Engineer: The target is a RimJ/RimL family protein N-acetyltransferase from Pseudonocardiaceae, and the design is a 66-residue minibinder.

Target sequence: MASNPEPDEIRTDRLLLRRVGPGDVRSAIAVMSDPETNRFNPAGTPSAEQAAKMLVEWQAHWARDDIGYWAVELSETGEVIGFGGLRHHELDGEPTLNLFYRFRPRHWGRGYAPEMARAAIDWASRDRPGRPVVIITDPDNTPSQRVAEKLGFAHVGERTTDEGPMVVWRRQEVTMVT

Starting binder: MSDEEDKELSEKLMRMFGSLDPKKATKEEVESFIELFEYFKKDAEYFPEELQEALEKLKELYRKMR

Here is the predicted structure of the unmutated complex.
Amino acid sequence: MASNPEPDEIRTDRLLLRRVGPGDVRSAIAVMSDPETNRFNPAGTPSAEQAAKMLVEWQAHWARDDIGYWAVELSETGEVIGFGGLRHHELDGEPTLNLFYRFRPRHWGRGYAPEMARAAIDWASRDRPGRPVVIITDPDNTPSQRVAEKLGFAHVGERTTDEGPMVVWRRQEVTMVT
Amino acid sequence: MSDEEDKELSEKLMRMFGSLDPKKATKEEVESFIELFEYFKKDAEYFPEELQEALEKLKELYRKMR
């Protein structure tokens, strides 16, 4: 059922992915307003108000597109350790799914980002078959690029954007459009 | 402790509401604002009258949107 929202939880070995909701506002502020998680953000570190607004926008994305960002919980503790998921993104005239994630710094280095990313990719192949998944990130964001490599994304080049140069990583398992 | 955090969050919600442009907001964004305010109202020990007024204005805006 491609559009069935419930239950829409995804379980991995260590993680529970669930749609973001209004109860995540304090966690969203904690994660998204942390200077360390924004090292590669050209706009700098969001204020708490801007982070709360991101949660509003993430919920709106789910409501509009039936796709969006999850809250990522540790199954063992119930702690929200980060956010991430998929959004529609047009790249060079082609519809794609852009993979995004941010995790609390104290949980980095534990393989949670690639674990979440794999679950998102598997979801996409079931719910949006034929749609390529991309990671678009700052050239200096080495951790994100290593996750892309681990997950079998191919480096396809750079794009100059209004926010500066970005590198594009693309996962080939869907119908390709030139 | 939790009352102080709720007061701080309520102030942030009011600033977010104050920056909302009703001509540019989408219906989904307004709905999400309502959901956040309703959650905060249900969960918090502190929900000031100005936040209640903002919530009513959001609901009125939502009803007019198609």
């Amino acid at each position: 059922m491609a559009s069935n929202p419930e239950p829409d939880e995804i379980r991995t070995d260590r993680l529970l992915l669930r749609r973001v909701g209004p109860g995540d506002v304090r966690s969203a502020i904690a994660v998204m307003s942390d200077p360390e998680t924004n090292r590669f953000n050209p706009a700098g570190t969001p204020s708490a108000e801007q982070a709360a607004k991101m949660l509003v926008e993430w919920q709106a994305h789910w409501a509009r597109d039936d796709i969006g960002y999850w809250a990522v919980e540790l199954s063992e503790t119930g702690e929200v350790i980060g956010f991430g998921g998929l959004r529609h993104h047009e790249l060079d005239g082609e519809p794609t799914l852009n993979l995004f994630y941010r995790f609390r710094p104290r949980h980095w280095g534990r393989g949670y980002a690639p674990e979440m990313a794999r679950a998102a990719i598997d979801w996409a192949s079931r719910d949006r078959p034929g749609r390529p998944v991309v990671i678009i990130t700052d050239p200096d964001n080495t951790p994100s690029q290593r996750v892309a490599e681990k997950l079998g994304f191919a480096h396809v080049g750079e794009r100059t954007t209004d926010e500066g140069p970005m590198v594009v990583w693309r996962r080939q398992e869907v119908t390709m459009v030139t | 402790m939790s009352d102080e955090e709720d007061k701080e969050l309520s102030e942030k919600l009011m600033r977010m509401f104050g920056s909302l442009d009703p001509k540019k907001a989408t219906k989904e964004e307004v709905e999400s604002f309502i959901e956040l305010f309703e959650y905060f109202k249900k969960d918090a020990e502190y929900f000031p009258e100005e936040l209640q007024e903002a919530l009513e204005k959001l609901k009125e805006l939502y009803r007019k949107m198609r």

What is the site like?

Analyst: It is mostly helical. The target's Pro22, Gly23, Val25 and Arg26 form one part, and a stretch from Ala48 to Arg64 forms the other. Two binder helices lie against them. All structures and binding outcomes here are predictions, with no affinity measurements behind them.

Engineer: Take a mutant with arginine 15 to serine, serine 32 to aspartate and tyrosine 39 to alanine. Arg15 forms a salt bridge with target Glu49, Ser32 hydrogen bonds to target Gln59 and the Val56 backbone, and Tyr39 rests against target Pro22 and Gly23.

Analyst: It scores far below the starting design, which remains the current lead. No reliable binding pose emerges. Losing a salt bridge, adding a charge beside Val56 and removing an aromatic ring could each contribute.

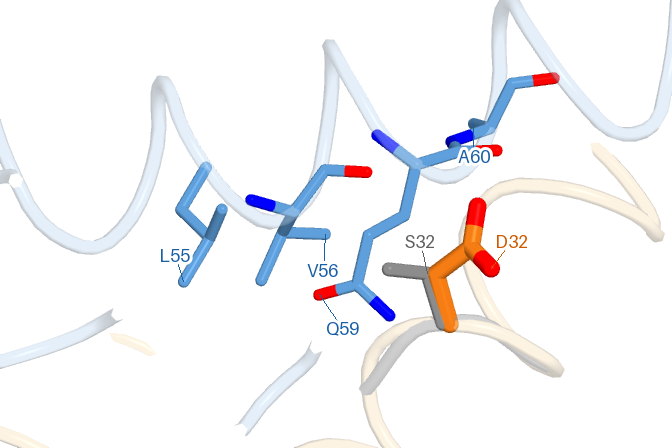
Serine 32 to aspartate, overlaid on the earlier pose near target Val56 and Gln59, with the old side chain gray, the new one orange and target residues blue. Only one of the repeated predictions is pictured each time, with dashes for its possible hydrogen bonds; the text follows the consensus of the predictions, so the two can differ.

Engineer: What about serine 32 to leucine alone, at that same spot beside target Val56 and Gln59?

Analyst: Predicted affinity decreases sharply, so it is dropped. The model cannot place the binder with confidence. Leucine suits a valine neighbor chemically, but there is probably too little room for it.

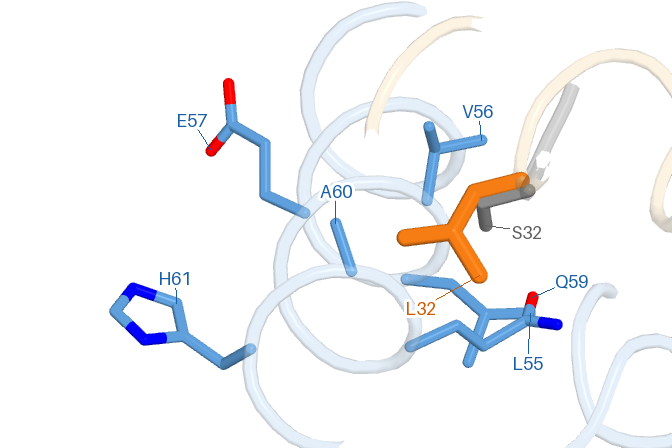
Serine 32 to leucine, overlaid on the earlier pose near target Val56, Gln59 and Ala60.

Engineer: Consider glutamate 5 to aspartate, aspartate 6 to glutamate and glutamate 29 to tyrosine. Glu5 grazes target Arg26, Asp6 forms a salt bridge with it, and Glu29 touches target Ala60.

Analyst: This mutant is inferior by the score and is set aside. Its pose is uncertain. Changing the acids' lengths may disturb the pairing with Arg26, or tyrosine may fit poorly, but the effects cannot be separated.

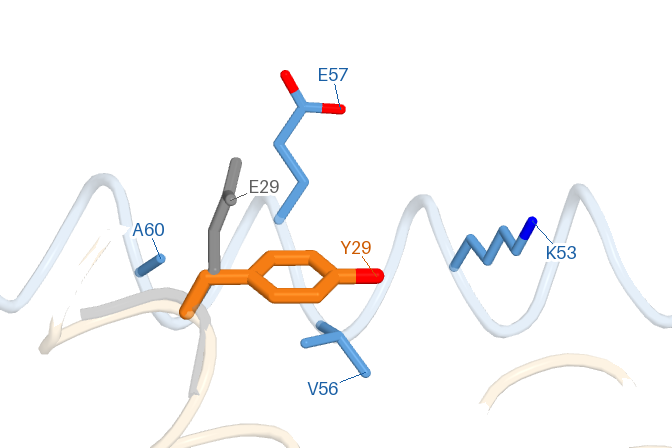
Glutamate 29 to tyrosine, with target Val56, Glu57 and Ala60.

Engineer: And serine 32 to alanine? That removes the hydroxyl bonded to target Val56 and Gln59.

Analyst: It is predicted to bind more tightly and becomes the current lead. Ala32 nestles against both residues without the hydrogen bonds. Together with the leucine result, this suggests that a small, nonpolar group fits best, perhaps because burying a hydroxyl costs more than its bonds repay.

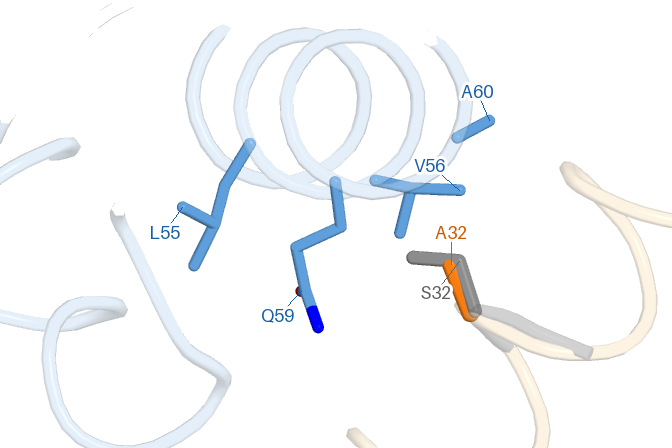
Serine 32 to alanine, with target Leu55, Val56, Gln59 and Ala60.

Engineer: How does glutamate 45 to leucine fare? Glu45 is in a binder loop and has no lasting contact with the target.

Analyst: The score is essentially unchanged, and the current lead keeps Glu45. Leucine also stays clear of the target, which probably explains the indifference. Elsewhere, binder Glu29 is no longer close to the like-charged target Glu57, with no evident benefit.

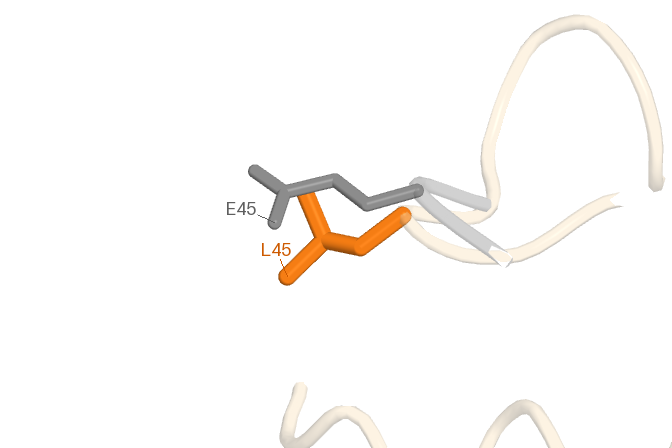
Glutamate 45 to leucine, with no target residue close enough to draw.

Engineer: What happens with glutamate 29 to aspartate? In the current lead, Glu29 touches target Ala60 and lies near target Glu57.

Analyst: The mutation is predicted to diminish binding greatly and is not kept. There is no dependable pose to inspect. Aspartate retains the charge but has less reach and favors a helix less, so it may lose the Ala60 contact or unsettle the second helix.

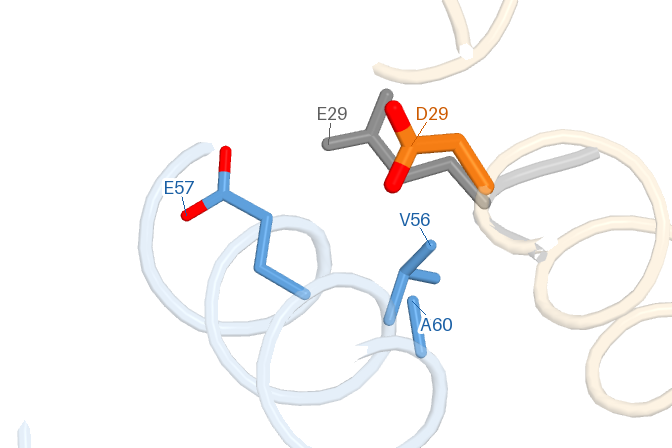
Glutamate 29 to aspartate, overlaid on the earlier pose near target Val56, Glu57 and Ala60.

Engineer: On the first helix, Leu9 lies against target Val25 and Arg26. What does leucine 9 to histidine do?

Analyst: It scores far below the current lead, and the binder's placement becomes unreliable. A flat, polar ring is probably a poor substitute for leucine against valine and the hydrocarbon part of arginine.

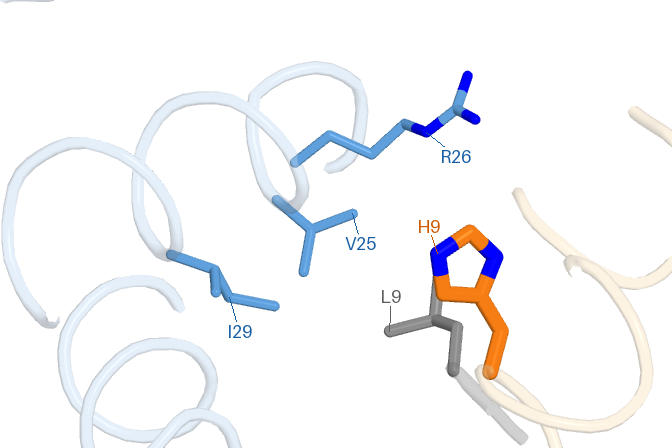
Leucine 9 to histidine, with target Val25, Arg26 and Ile29.

Engineer: Suppose we combine leucine 9 to isoleucine, leucine 36 to alanine and phenylalanine 40 to alanine. Leu9 meets target Val25 and Arg26, Leu36 meets target Pro22 and Val25, and Phe40 just brushes Arg26.

Analyst: That mutant is predicted to bind much more weakly and is discarded. It yields no trustworthy pose. The alanines remove hydrophobic bulk while isoleucine changes the shape beside Val25, so the whole patch may loosen. No single mutation can be blamed.

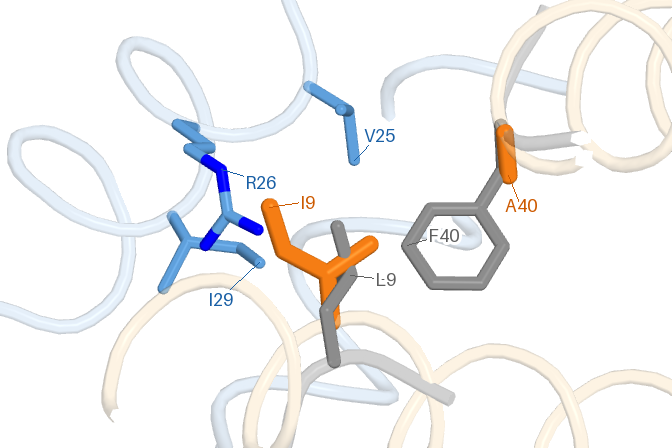
Leucine 9 to isoleucine and phenylalanine 40 to alanine, overlaid on the earlier pose near target Val25, Arg26 and Ile29.

Engineer: What of methionine 16 to lysine, alanine 32 to glycine and leucine 36 to alanine? On the target, Met16 contacts Ala52 and Lys53, Ala32 contacts Val56 and Gln59, and Leu36 contacts Pro22 and Val25.

Analyst: Predicted affinity decreases steeply, and the current lead stands. The complex is not modelled with confidence. Lysine would bring a positive charge near Lys53, and the other mutations shrink nonpolar contacts. Any of these could matter.

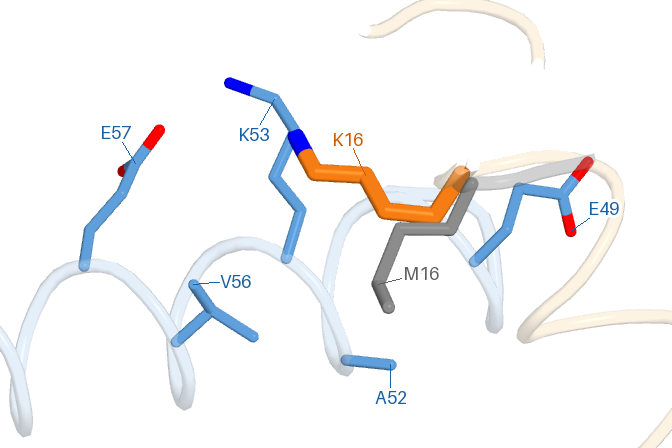
Methionine 16 to lysine, overlaid on the earlier pose near target Ala52, Lys53 and Val56.

Engineer: And leucine 36 to isoleucine, again where the binder meets target Pro22 and Val25?

Analyst: It is far superior by the score and becomes the current lead, with Ala32 retained. Ile36 keeps those partners and adds target Leu55 and Val56. Binder Glu29 also gains contact with Val56, and binder Glu35 with Pro22. Isoleucine is the same size as leucine but branches nearer the backbone, which seems to let it bridge both parts of the site.

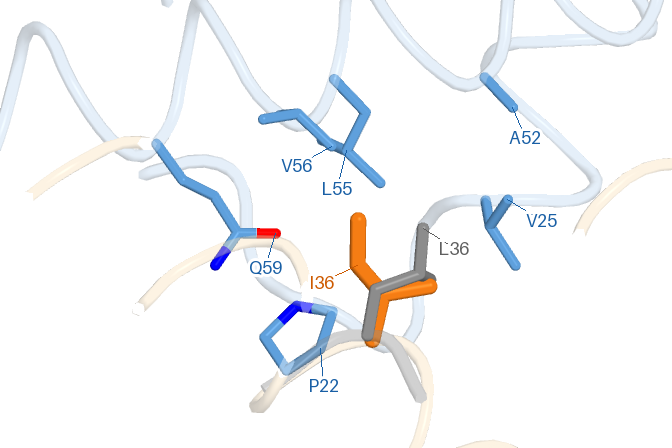
Leucine 36 to isoleucine, with target Pro22, Val25, Leu55 and Val56.

Engineer: Take methionine 16 to tryptophan, alanine 32 to histidine and phenylalanine 33 to methionine. All the old residues touch target Val56. Met16 also meets target Ala52 and Lys53, and Ala32 meets target Gln59.

Analyst: The combination is predicted to diminish binding severely and is rejected. No convincing pose remains. Crowding around Val56 is plausible, especially given the earlier leucine at position 32, but the individual effects are unknown.

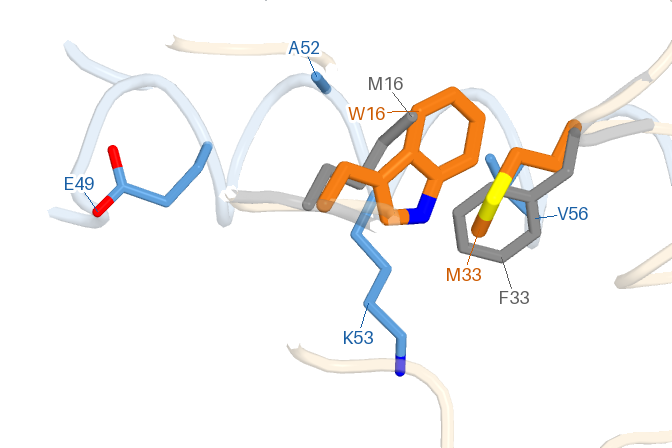
Methionine 16 to tryptophan and phenylalanine 33 to methionine, overlaid on the earlier pose near target Ala52, Lys53 and Val56.

Engineer: What about leucine 9 to glutamate, next to target Val25 and Arg26?

Analyst: It is far inferior by the score, so Leu9 stays. The pose is again in doubt. An acid could pair with Arg26 in principle, but this result and the histidine one suggest that nonpolar contact matters more here.

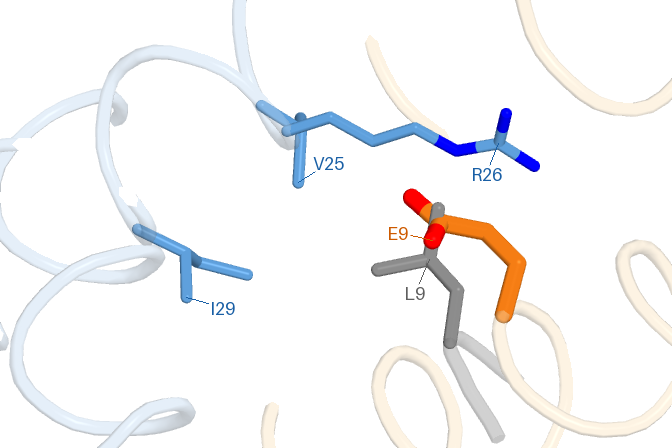
Leucine 9 to glutamate, with target Val25, Arg26 and Ile29.

Engineer: Consider serine 19 to leucine, phenylalanine 33 to methionine and arginine 66 to glutamine. Ser19 skims target Lys53, Phe33 lies against target Val56, and Arg66 has no persistent target partner.

Analyst: This set is predicted to boost binding, and all of it enters the current lead. Leu19 spreads across target Glu49, Gln50 and Lys53, Met33 keeps the Val56 contact, and Gln66 stays away. Binder Glu5 gains a backbone hydrogen bond with target Arg26. Leucine covering the hydrocarbon portions of polar side chains is a plausible cause, though this mutant does not isolate it.

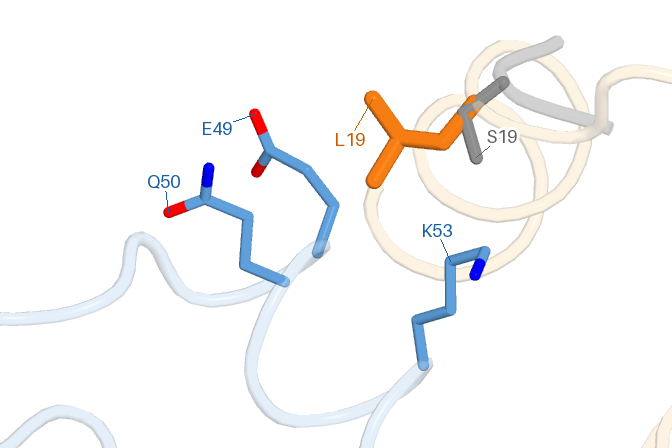
Serine 19 to leucine, with target Glu49, Gln50 and Lys53.

Engineer: How about aspartate 6 to glutamate, leucine 19 to glycine and alanine 32 to serine? Asp6 pairs with target Arg26, Leu19 covers target Glu49, Gln50 and Lys53, and Ala32 touches target Val56 and Gln59.

Analyst: The mutant scores far below the current lead and goes no further. Its binding mode is unresolved. It reverses the favorable alanine mutation, removes Leu19's side chain and lengthens the acid facing Arg26, so several losses may add up.

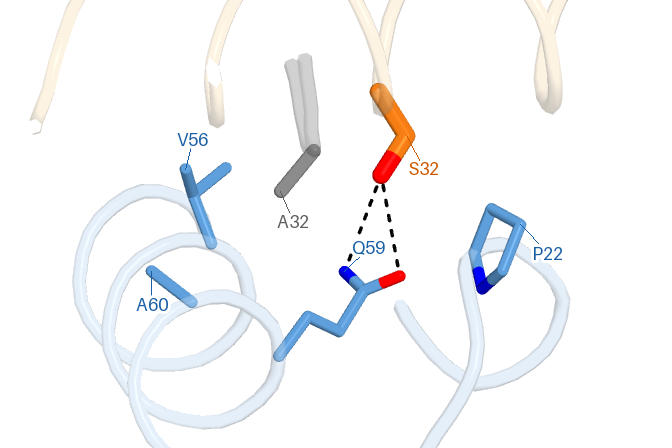
Alanine 32 to serine, with target Pro22, Val56, Gln59 and Ala60.

Engineer: And arginine 15 to glutamate, glutamate 28 to leucine and glutamate 35 to leucine? Arg15 has its salt bridge to target Glu49, and Glu28 touches target Ala60 and Ala63. Glu35 touches target Pro22 and hydrogen bonds to target Gln59.

Analyst: A large decrease in affinity is predicted, so none is adopted. The model settles on no credible pose. Glu15 would face a like charge and Leu35 cannot make the side-chain hydrogen bond, but either explanation is an inference, and Leu28's effect is unknown.

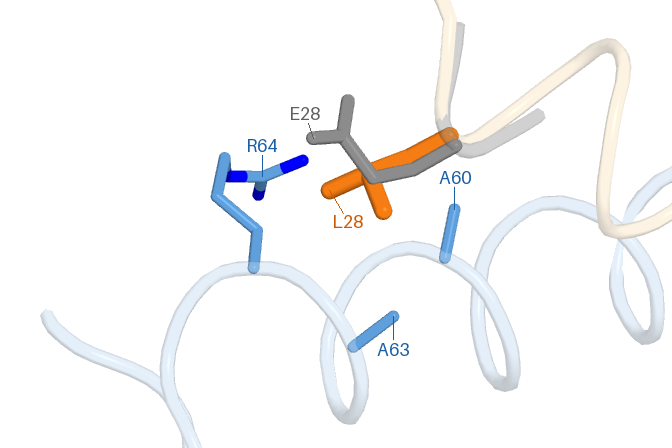
Glutamate 28 to leucine, overlaid on the earlier pose near target Ala60, Ala63 and Arg64.

Engineer: What does aspartate 6 to tyrosine do alone, given Asp6's salt bridge with target Arg26?

Analyst: It is predicted to bind far more weakly, so Asp6 stays. Tyr6 finds no consistent partner. Binder Glu5 also loses its backbone bond with Arg26, and binder Ile36 loses target Val25. The salt bridge appears to anchor this end of the interface. Glutamate here occurs only in lower-scoring combinations, so charge alone may not suffice.

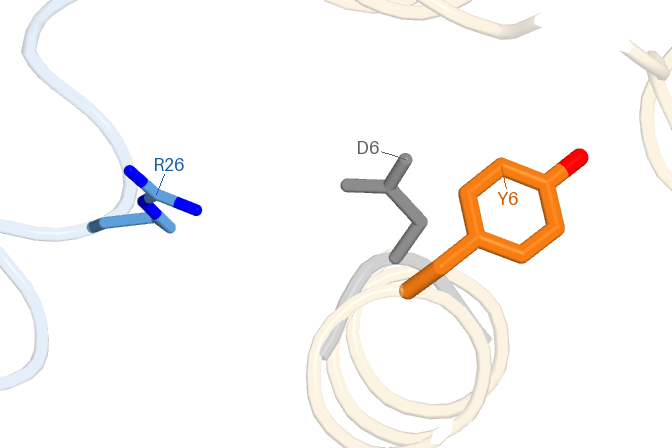
Aspartate 6 to tyrosine, with target Arg26.

Engineer: And leucine 19 to aspartate, where Leu19 lies across target Glu49, Gln50 and Lys53?

Analyst: Predicted affinity decreases, and the current lead keeps leucine. Asp19 holds no stable contact, even with the oppositely charged Lys53. This supports the idea that the position benefits from a sizable nonpolar side chain.

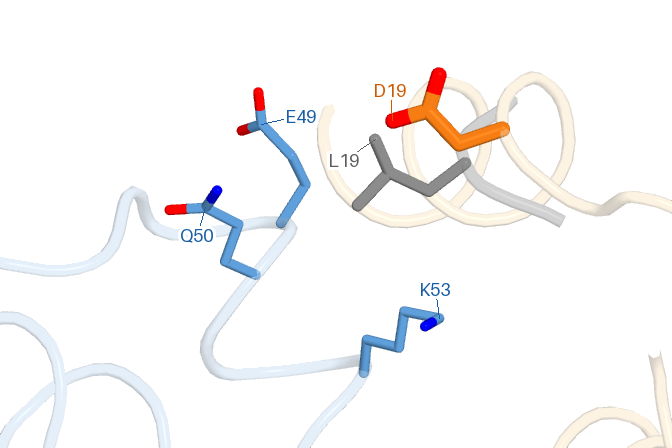
Leucine 19 to aspartate, with target Glu49, Gln50 and Lys53.

Engineer: Which design is best overall?

Analyst: The one carrying serine 19 to leucine, serine 32 to alanine, phenylalanine 33 to methionine, leucine 36 to isoleucine and arginine 66 to glutamine. It scores far above the start, and its interface is predicted with confidence.

Final binder: MSDEEDKELSEKLMRMFGLLDPKKATKEEVEAMIEIFEYFKKDAEYFPEELQEALEKLKELYRKMQ

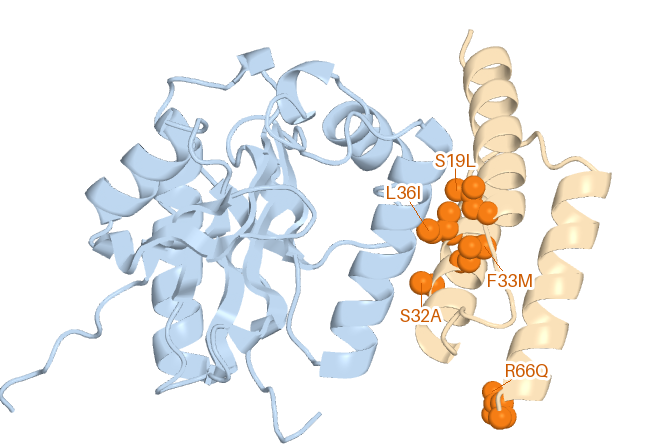
The whole final complex, with the target pale blue, the binder pale orange and side chains that differ from the start as orange spheres.

Engineer: So what does this target want from a binder?

Analyst: The predictions favor a closely fitted, nonpolar center. In the binder, that means a small alanine at 32 against target Val56, isoleucine at 36 spanning target Pro22, Val25, Leu55 and Val56, and leucine at 9 against target Val25. Leucine at 19 extends the contact toward target Lys53. Around these, the predictions favor aspartate at 6 for target Arg26, and glutamate over aspartate at 29.

Binder Arg15, Met16, Glu28, Met33, Glu35 and Tyr39 also contribute contacts, but these positions change only in combinations, so their needs are less certain. The clearest things to avoid, by these predictions, are bulk at 32, polar or charged replacements at 9, a short acid at 19 or 29, and losing the salt bridge at 6.